Side-chain changes in a minibinder against a DUF4440 domain-containing protein

The target was a DUF4440 domain-containing protein from Methanobrevibacter: MSDVEILSKRTFGGAEKEVLDSFVEYQQALIDKNEDKLNELMADDYILTHMSGKKQTKAQFIEEVMNGTLNYFKSEIHDPNILFDDDENATFISDVTLTARVYGASGAWTIDTVMDFKKINGKWIIGKWDT

The starting design was a helical minibinder of 85 residues: SEEERESLNSIIKASEKFLERLEIAIENGDSKERYKYLMEKLTILMRLYRKYVDLDYAKRLKREGKAEEFKRVAEEWIRKLKALQ

A model of the two together, with the target as the first chain:
């Protein structure tokens, strides 16, 4: 059974697939605790805002993934949609169900994910690309 | 086009979810961080249909933590998007 599943009735091609693939890599890197991949896929100045409103720097977030404070086991990406502002700027939208143990609580949580991607040197990077 | 209609419907659906959560957060007196999280998500979505909202004003309301007025701005923006359906 795959650790990251795309649950959608349509297929994805072209630039849509590129963005979706980057999000899948990001989810897989969280599950695998792949620090190098997380650093590659996230903008260095990215501030992750949790559903509670708690903010973390990229470094703080990755540290908590690596030390097991944030421990992800499975990601289910429900009906993703990728909306392009232009050829280099996209918004990823999906209900994502994460099976995880975070801050000592185990469970599955569905996150209303809205995430900005920017294409930089041929790769879609997660960041705060709002201008 | 069909692609444009699907995109619009997705934005409306996502925006309504975040707006509802912002309404609940305001009613519950949740943290300022919770308000800013919800307003930030709505601001990202507004970027994709920015001609139907004063986005700079919405961003200022977010920065100042003025959740009630931001909610009203988001409601009007969603209303305008629904009129395009």
């Amino acid at each position: 059974m795959s650790d990251v599943e795309i649950l959608s009735k349509r297929t994805f091609g072209g630039a849509e697939k590129e963005v979706l693939d980057s999000f899948v890599e990001y989810q897989q890197a969280l599950i695998d605790k792949n620090e190098d991949k997380l650093n590659e896929l996230m903008a260095d100045d990215y501030i992750l805002t949790h559903m509670s409103g708690k903010k973390q720097t990229k470094a703080q977030f990755i540290e908590e993934v690596m030390n097991g404070t944030l421990n992800y086991f499975k990601s289910e990406i429900h009906d993703p949609n990728i909306l392009f502002d232009d050829d280099e700027n996209a918004t990823f939208i999906s209900d994502v169900t994460l099976t995880a143990r975070v801050y000592g609580a185990s469970g599955a949580w569905t996150i209303d994910t809205v995430m900005d991607f920017k294409k930089i040197n041929g790769k879609w990077i997660i960041g705060k690309w709002d201008t | 086009s069909e692609e444009e209609r699907e995109s619009l419907n997705s934005i409306i659906k996502a925006s309504e979810k975040f707006l509802e959560r912002l309404e609940i957060a305001i009613e519950n007196g949740d943290s300022k961080e919770r308000y800013k999280y919800l307003m930030e998500k709505l601001t990202i979505l507004m970027r994709l249909y920015r001609k139907y909202v004063d986005l700079d004003y919405a961003k200022r309301l977010k920065r100042e933590g003025k959740a009630e007025e931001f909610k009203r701005v988001a409601e009007e923006w969603i209303r305008k998007l629904k009129a395009l359906q």

Let us begin with the site, which lay mostly on the target's strands. The binder's first two helices covered the hydrophobic target residues L83, I93 and V114, along with the acidic D95, D112 and D116. Helix 2 also met the target's T49 to G53 stretch, and helix 3 approached its C-terminus.

Every structure and outcome here was computed, not measured. Each mutant was compared with the parent sequence, meaning the best design up to that point.

1. The change L45->F replaced a helix 2 leucine that rested against target I93 and V114. It was predicted to impair binding, and the leucine stayed. The mutant could not be placed reliably on the target, so we can only infer that a rigid ring fitted this hydrophobic spot less well.

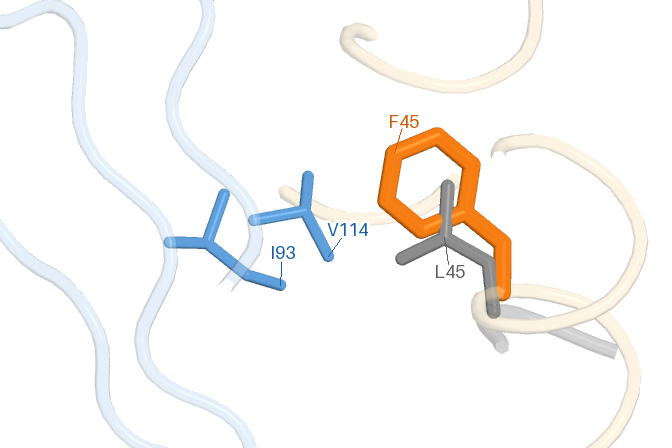
L45->F beside target I93 and V114, with the old side chain in gray, the new one in orange and target residues in blue. Each close-up shows one of several predicted models, with close polar atoms joined by dashes; the text goes by what most predictions agree on, which may be fewer bonds.

2. On helix 1, K17->Y changed a lysine that formed salt bridges with target D95 and D112. This was expected to hurt and was not kept. No dependable bound structure emerged, but tyrosine has no positive charge, so it probably left those aspartates without a suitable partner.

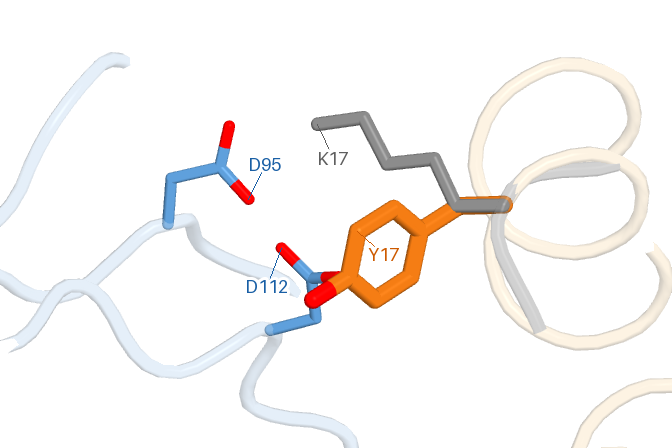
K17->Y, superimposed on the parent's pose, with target D95 and D112.

3. Near the start of helix 1, E3->R reversed the charge of a residue with no consistent target contact. It was predicted to boost binding greatly, and this mutant became the parent sequence. The arginine formed a salt bridge with target E16, although it also lay near the positive target R10. Elsewhere, binder S7 settled against target L83, binder K59 lost its bridge to target D130, and binder K62 was no longer close to the like-charged target K128. The new pairing with E16 probably outweighed any repulsion from R10.

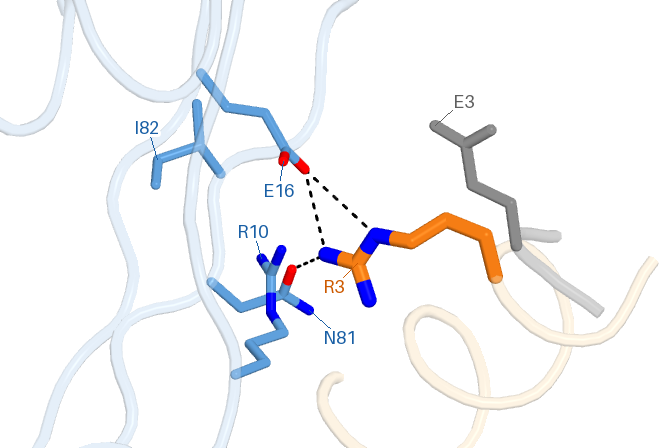
E3->R with target R10, E16, N81 and I82.

4. In helix 2, Y37->N replaced a tyrosine that lay against target T49, H50 and M51. The change was predicted to be very damaging, and the parent was retained. The mutant's placement was uncertain, but asparagine is presumably too small and polar to cover the surface that the ring had covered.

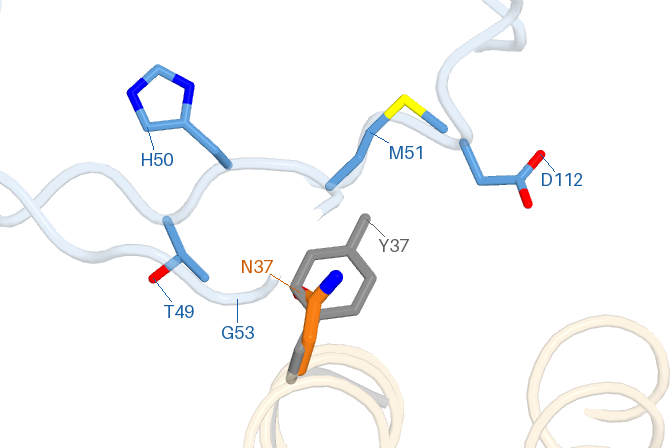
Y37->N with target T49, H50, M51, G53 and D112.

5. Back on helix 1, S7->N changed the serine that now touched target L83. It was predicted to improve binding and joined R3 in the parent sequence. The asparagine kept the L83 contact and added a hydrogen bond to target N81, while binder S10 stopped packing against N81. The amide seems to have reached a polar partner that the shorter serine could not.

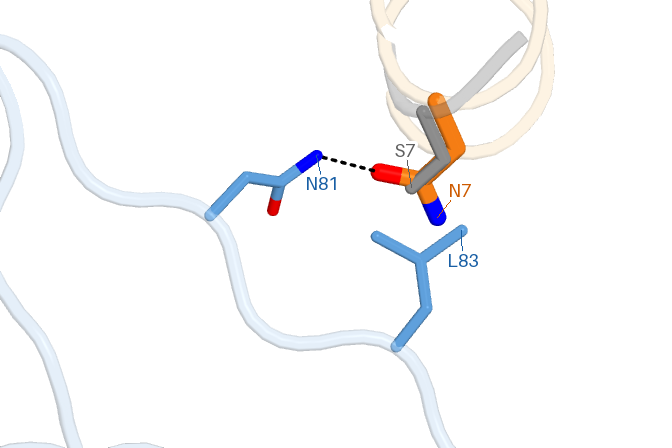
S7->N beside target N81 and L83.

6. With N7->I, a branched hydrophobic residue replaced the asparagine that bonded to target N81 and touched L83. This was predicted to diminish binding, so N7 stayed. Isoleucine still met L83 but could not bond to N81, which paired with binder S10 instead. Binder K59 also lost a hydrogen bond to the backbone of target T131. Hydrophobic contact alone was apparently a poor substitute for the amide.

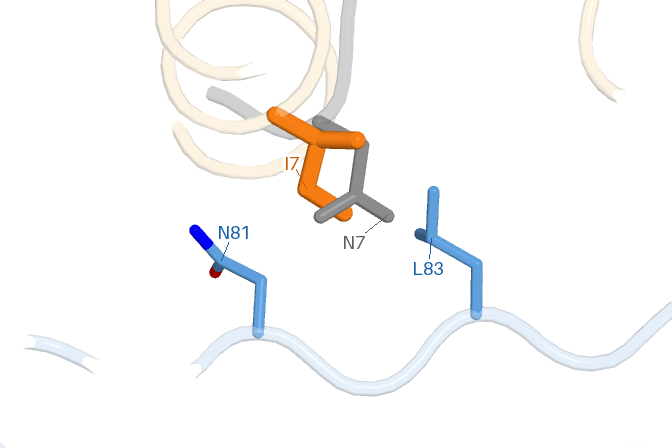
N7->I beside target N81 and L83.

7. The change N7->H put a polar ring in place of the same asparagine, next to target N81 and L83. It was expected to hurt considerably and was set aside. The contacts shifted as they had with isoleucine, including loss of the bond from position 7 to N81. They do not explain why histidine carried the larger penalty.

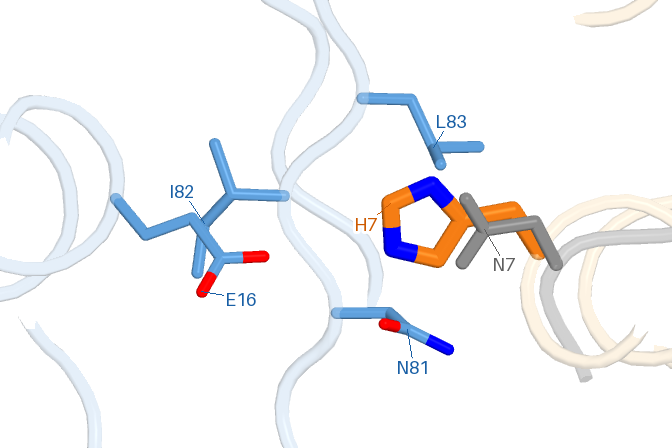
N7->H with target E16, N81, I82 and L83.

8. Next, N7->Q lengthened by one methylene the amide side chain that met target N81 and L83. It was predicted to impair binding severely, and asparagine remained. Glutamine touched L83 without bonding to N81, and binder K59 again lost its bond to target T131. This suggests that the position of the amide mattered as well as its chemistry.

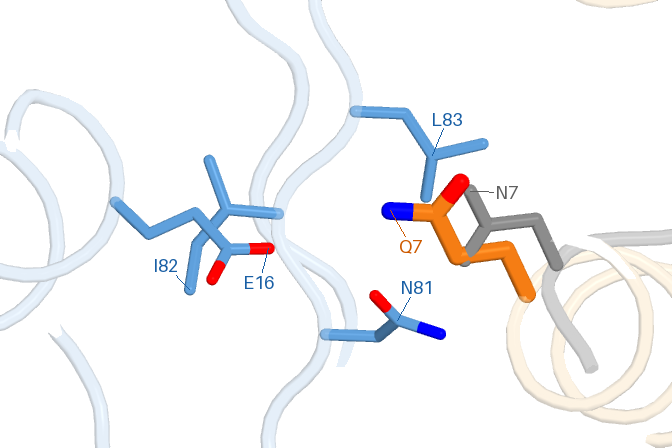
N7->Q with target E16, N81, I82 and L83.

9. Over on helix 3, K59->I replaced a lysine that, in this parent, formed a salt bridge with target D130 and a hydrogen bond to the backbone of T131. The change was predicted to be tolerated, with no clear gain, so the parent stood. Isoleucine made neither interaction and only grazed T131. The lysine's polar contacts therefore seem to have contributed little.

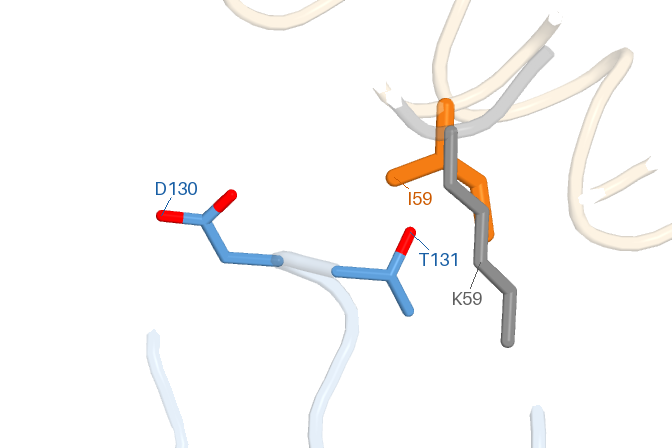
K59->I beside target D130 and T131.

10. The change L45->W put the largest aromatic side chain where leucine had met target I93 and V114. It was predicted to be highly damaging and was dropped. There was no trustworthy bound arrangement to inspect. Taken with the phenylalanine result, this suggests a space that accommodated leucine but was crowded by rings.

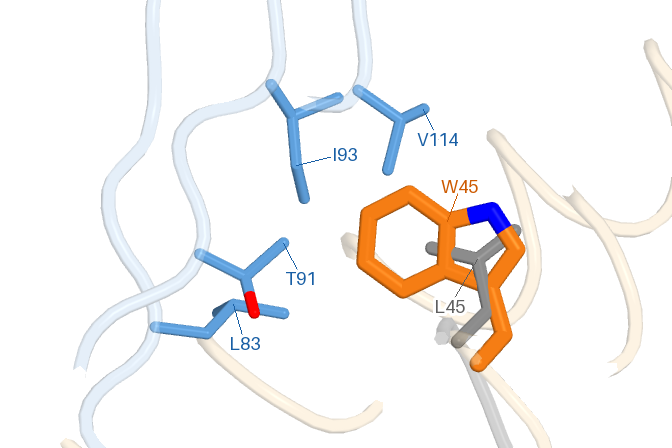
L45->W with target L83, T91, I93 and V114.

11. In helix 1, R21->Q put a neutral amide in place of an arginine that formed a salt bridge with target D112. This was predicted to be strongly advantageous, and Q21 entered the parent sequence alongside R3 and N7. Glutamine made a hydrogen bond to D112, and binder S10 regained one to target N81. Perhaps binder K17 already supplied enough positive charge at D112, making a shorter, neutral neighbor the better fit.

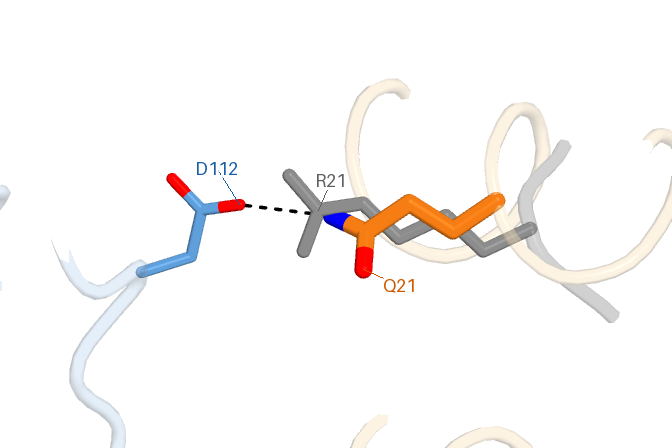
R21->Q beside target D112.

12. The change S10->A removed the hydroxyl from a helix 1 serine that both touched and hydrogen-bonded to target N81. It was predicted to leave binding about the same and was not adopted. Alanine still rested against N81, but the hydrogen bonds to it from binder positions 10 and 7 were both gone. That should make us cautious about the earlier results, since the bond to N81 may not fully explain the preference for N7.

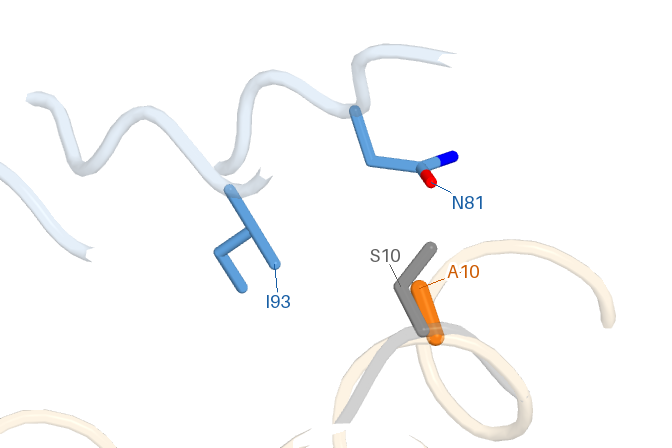
S10->A with target N81 and I93.

13. With Y37->H, a smaller ring replaced the tyrosine lying across target T49, H50 and M51. This was predicted to diminish binding sharply, so tyrosine stayed. Histidine kept only the contact with T49. Being aromatic was apparently not enough, and the position probably needed tyrosine's greater reach and surface.

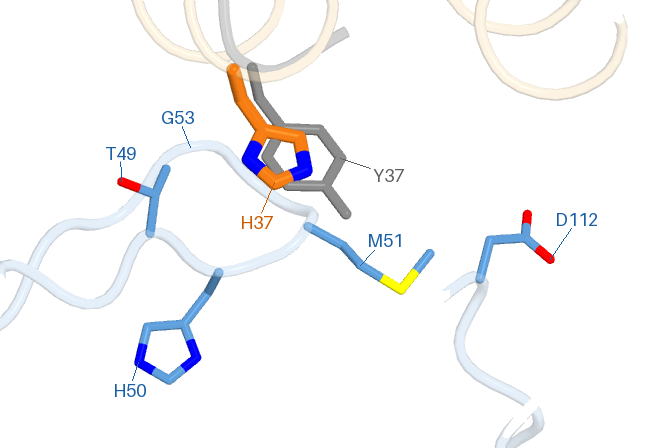
Y37->H with target T49, H50, M51, G53 and D112.

14. The change Y37->N came up again, now in a parent carrying N7 and Q21, where tyrosine still covered target T49, H50 and M51. It was expected to hurt badly and was discarded. Once more the binder had no reliable placement, which suggests that the gains on helix 1 could not make up for the missing ring.

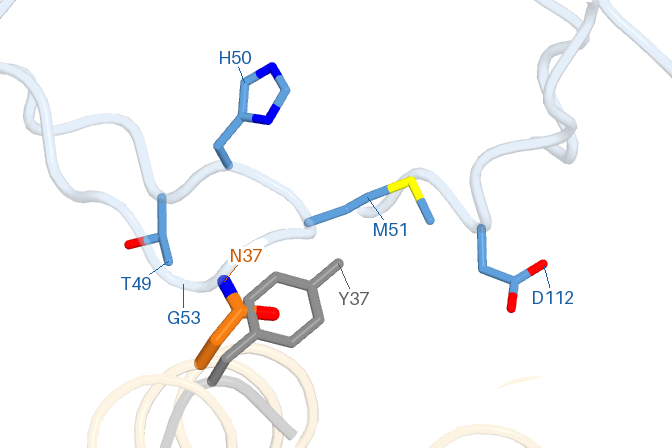
Y37->N in the later parent, with target T49, H50, M51, G53 and D112.

15. On helix 3, K59->Y exchanged the lysine paired with target D130 for an aromatic residue. It was predicted to impair binding greatly, and lysine was kept. Tyrosine lost the salt bridge and only brushed target T131. The same was true of the tolerated isoleucine in an earlier parent, so the contacts do not explain the difference, although the ring's bulk may have played a part.

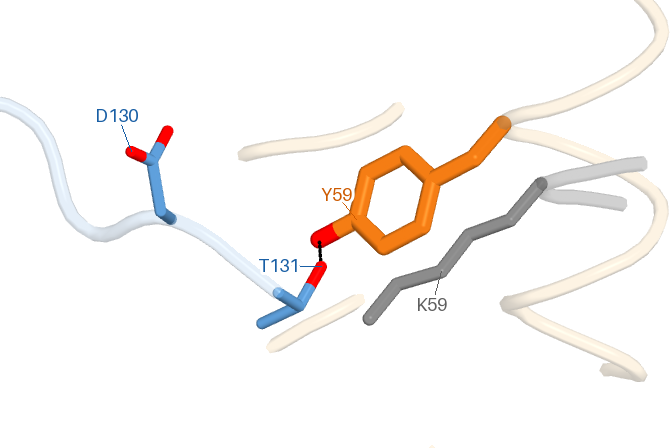
K59->Y beside target D130 and T131.

16. In helix 2, E33->K reversed the charge of a glutamate that sat against target G53. The change was predicted to be damaging and was not carried forward. Lysine kept that contact, leaving no obvious cause. One possibility is that a positive charge was less welcome in the region of target K55.

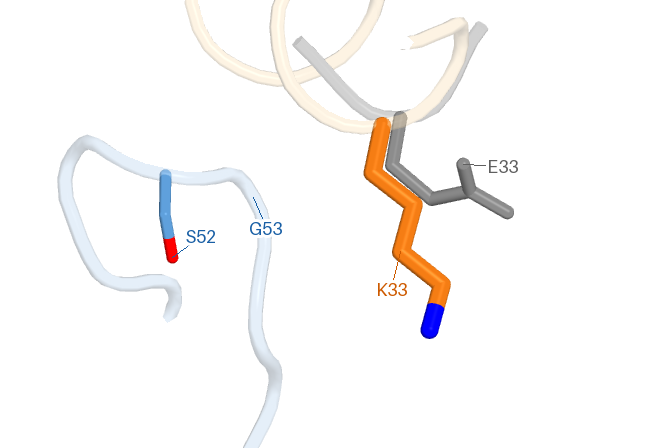
E33->K beside target S52 and G53.

The best design overall carried E3->R + S7->N + R21->Q. Its interface was modelled with confidence, and it was predicted to bind far better than the starting design.

Its sequence was: SERERENLNSIIKASEKFLEQLEIAIENGDSKERYKYLMEKLTILMRLYRKYVDLDYAKRLKREGKAEEFKRVAEEWIRKLKALQ

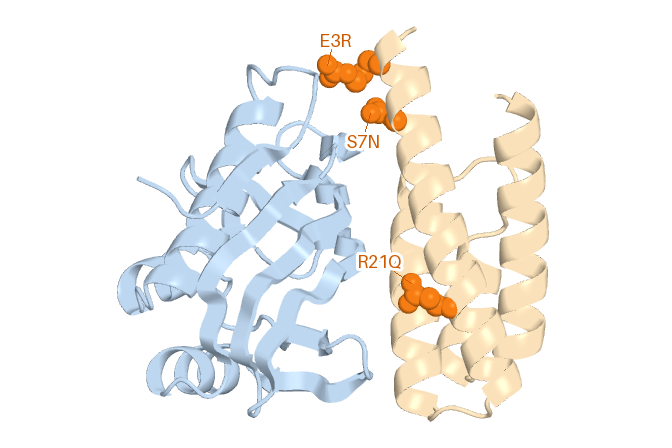
The final complex, with the target in pale blue, the binder in pale orange and the side chains that differ from the start as orange spheres.

So what did this target want from a binder? On helix 2, the predictions favored close packing, with tyrosine at 37 across target T49, H50 and M51, and leucine at 45 against target V114. Binder I11, F18, I44 and L48 completed the hydrophobic face, and binder R47 paired with target D85 and D116, although none of these was varied.

Along helix 1, the predictions favored polar side chains of the appropriate length and charge. These were arginine at 3 for target E16, asparagine at 7 beside target N81 and L83, lysine at 17 for target D95 and D112, and neutral glutamine at 21, also for D112. Alanine at binder position 10 and isoleucine at 59 were predicted to be tolerated.

The predictions argued against aromatic rings at binder positions 17, 45 and 59, smaller polar residues at 37, isoleucine, histidine or glutamine at 7, and lysine at 33. They also favored judging each salt bridge in its setting, since one large predicted gain came with making a bridge and the other came with trading one for a hydrogen bond.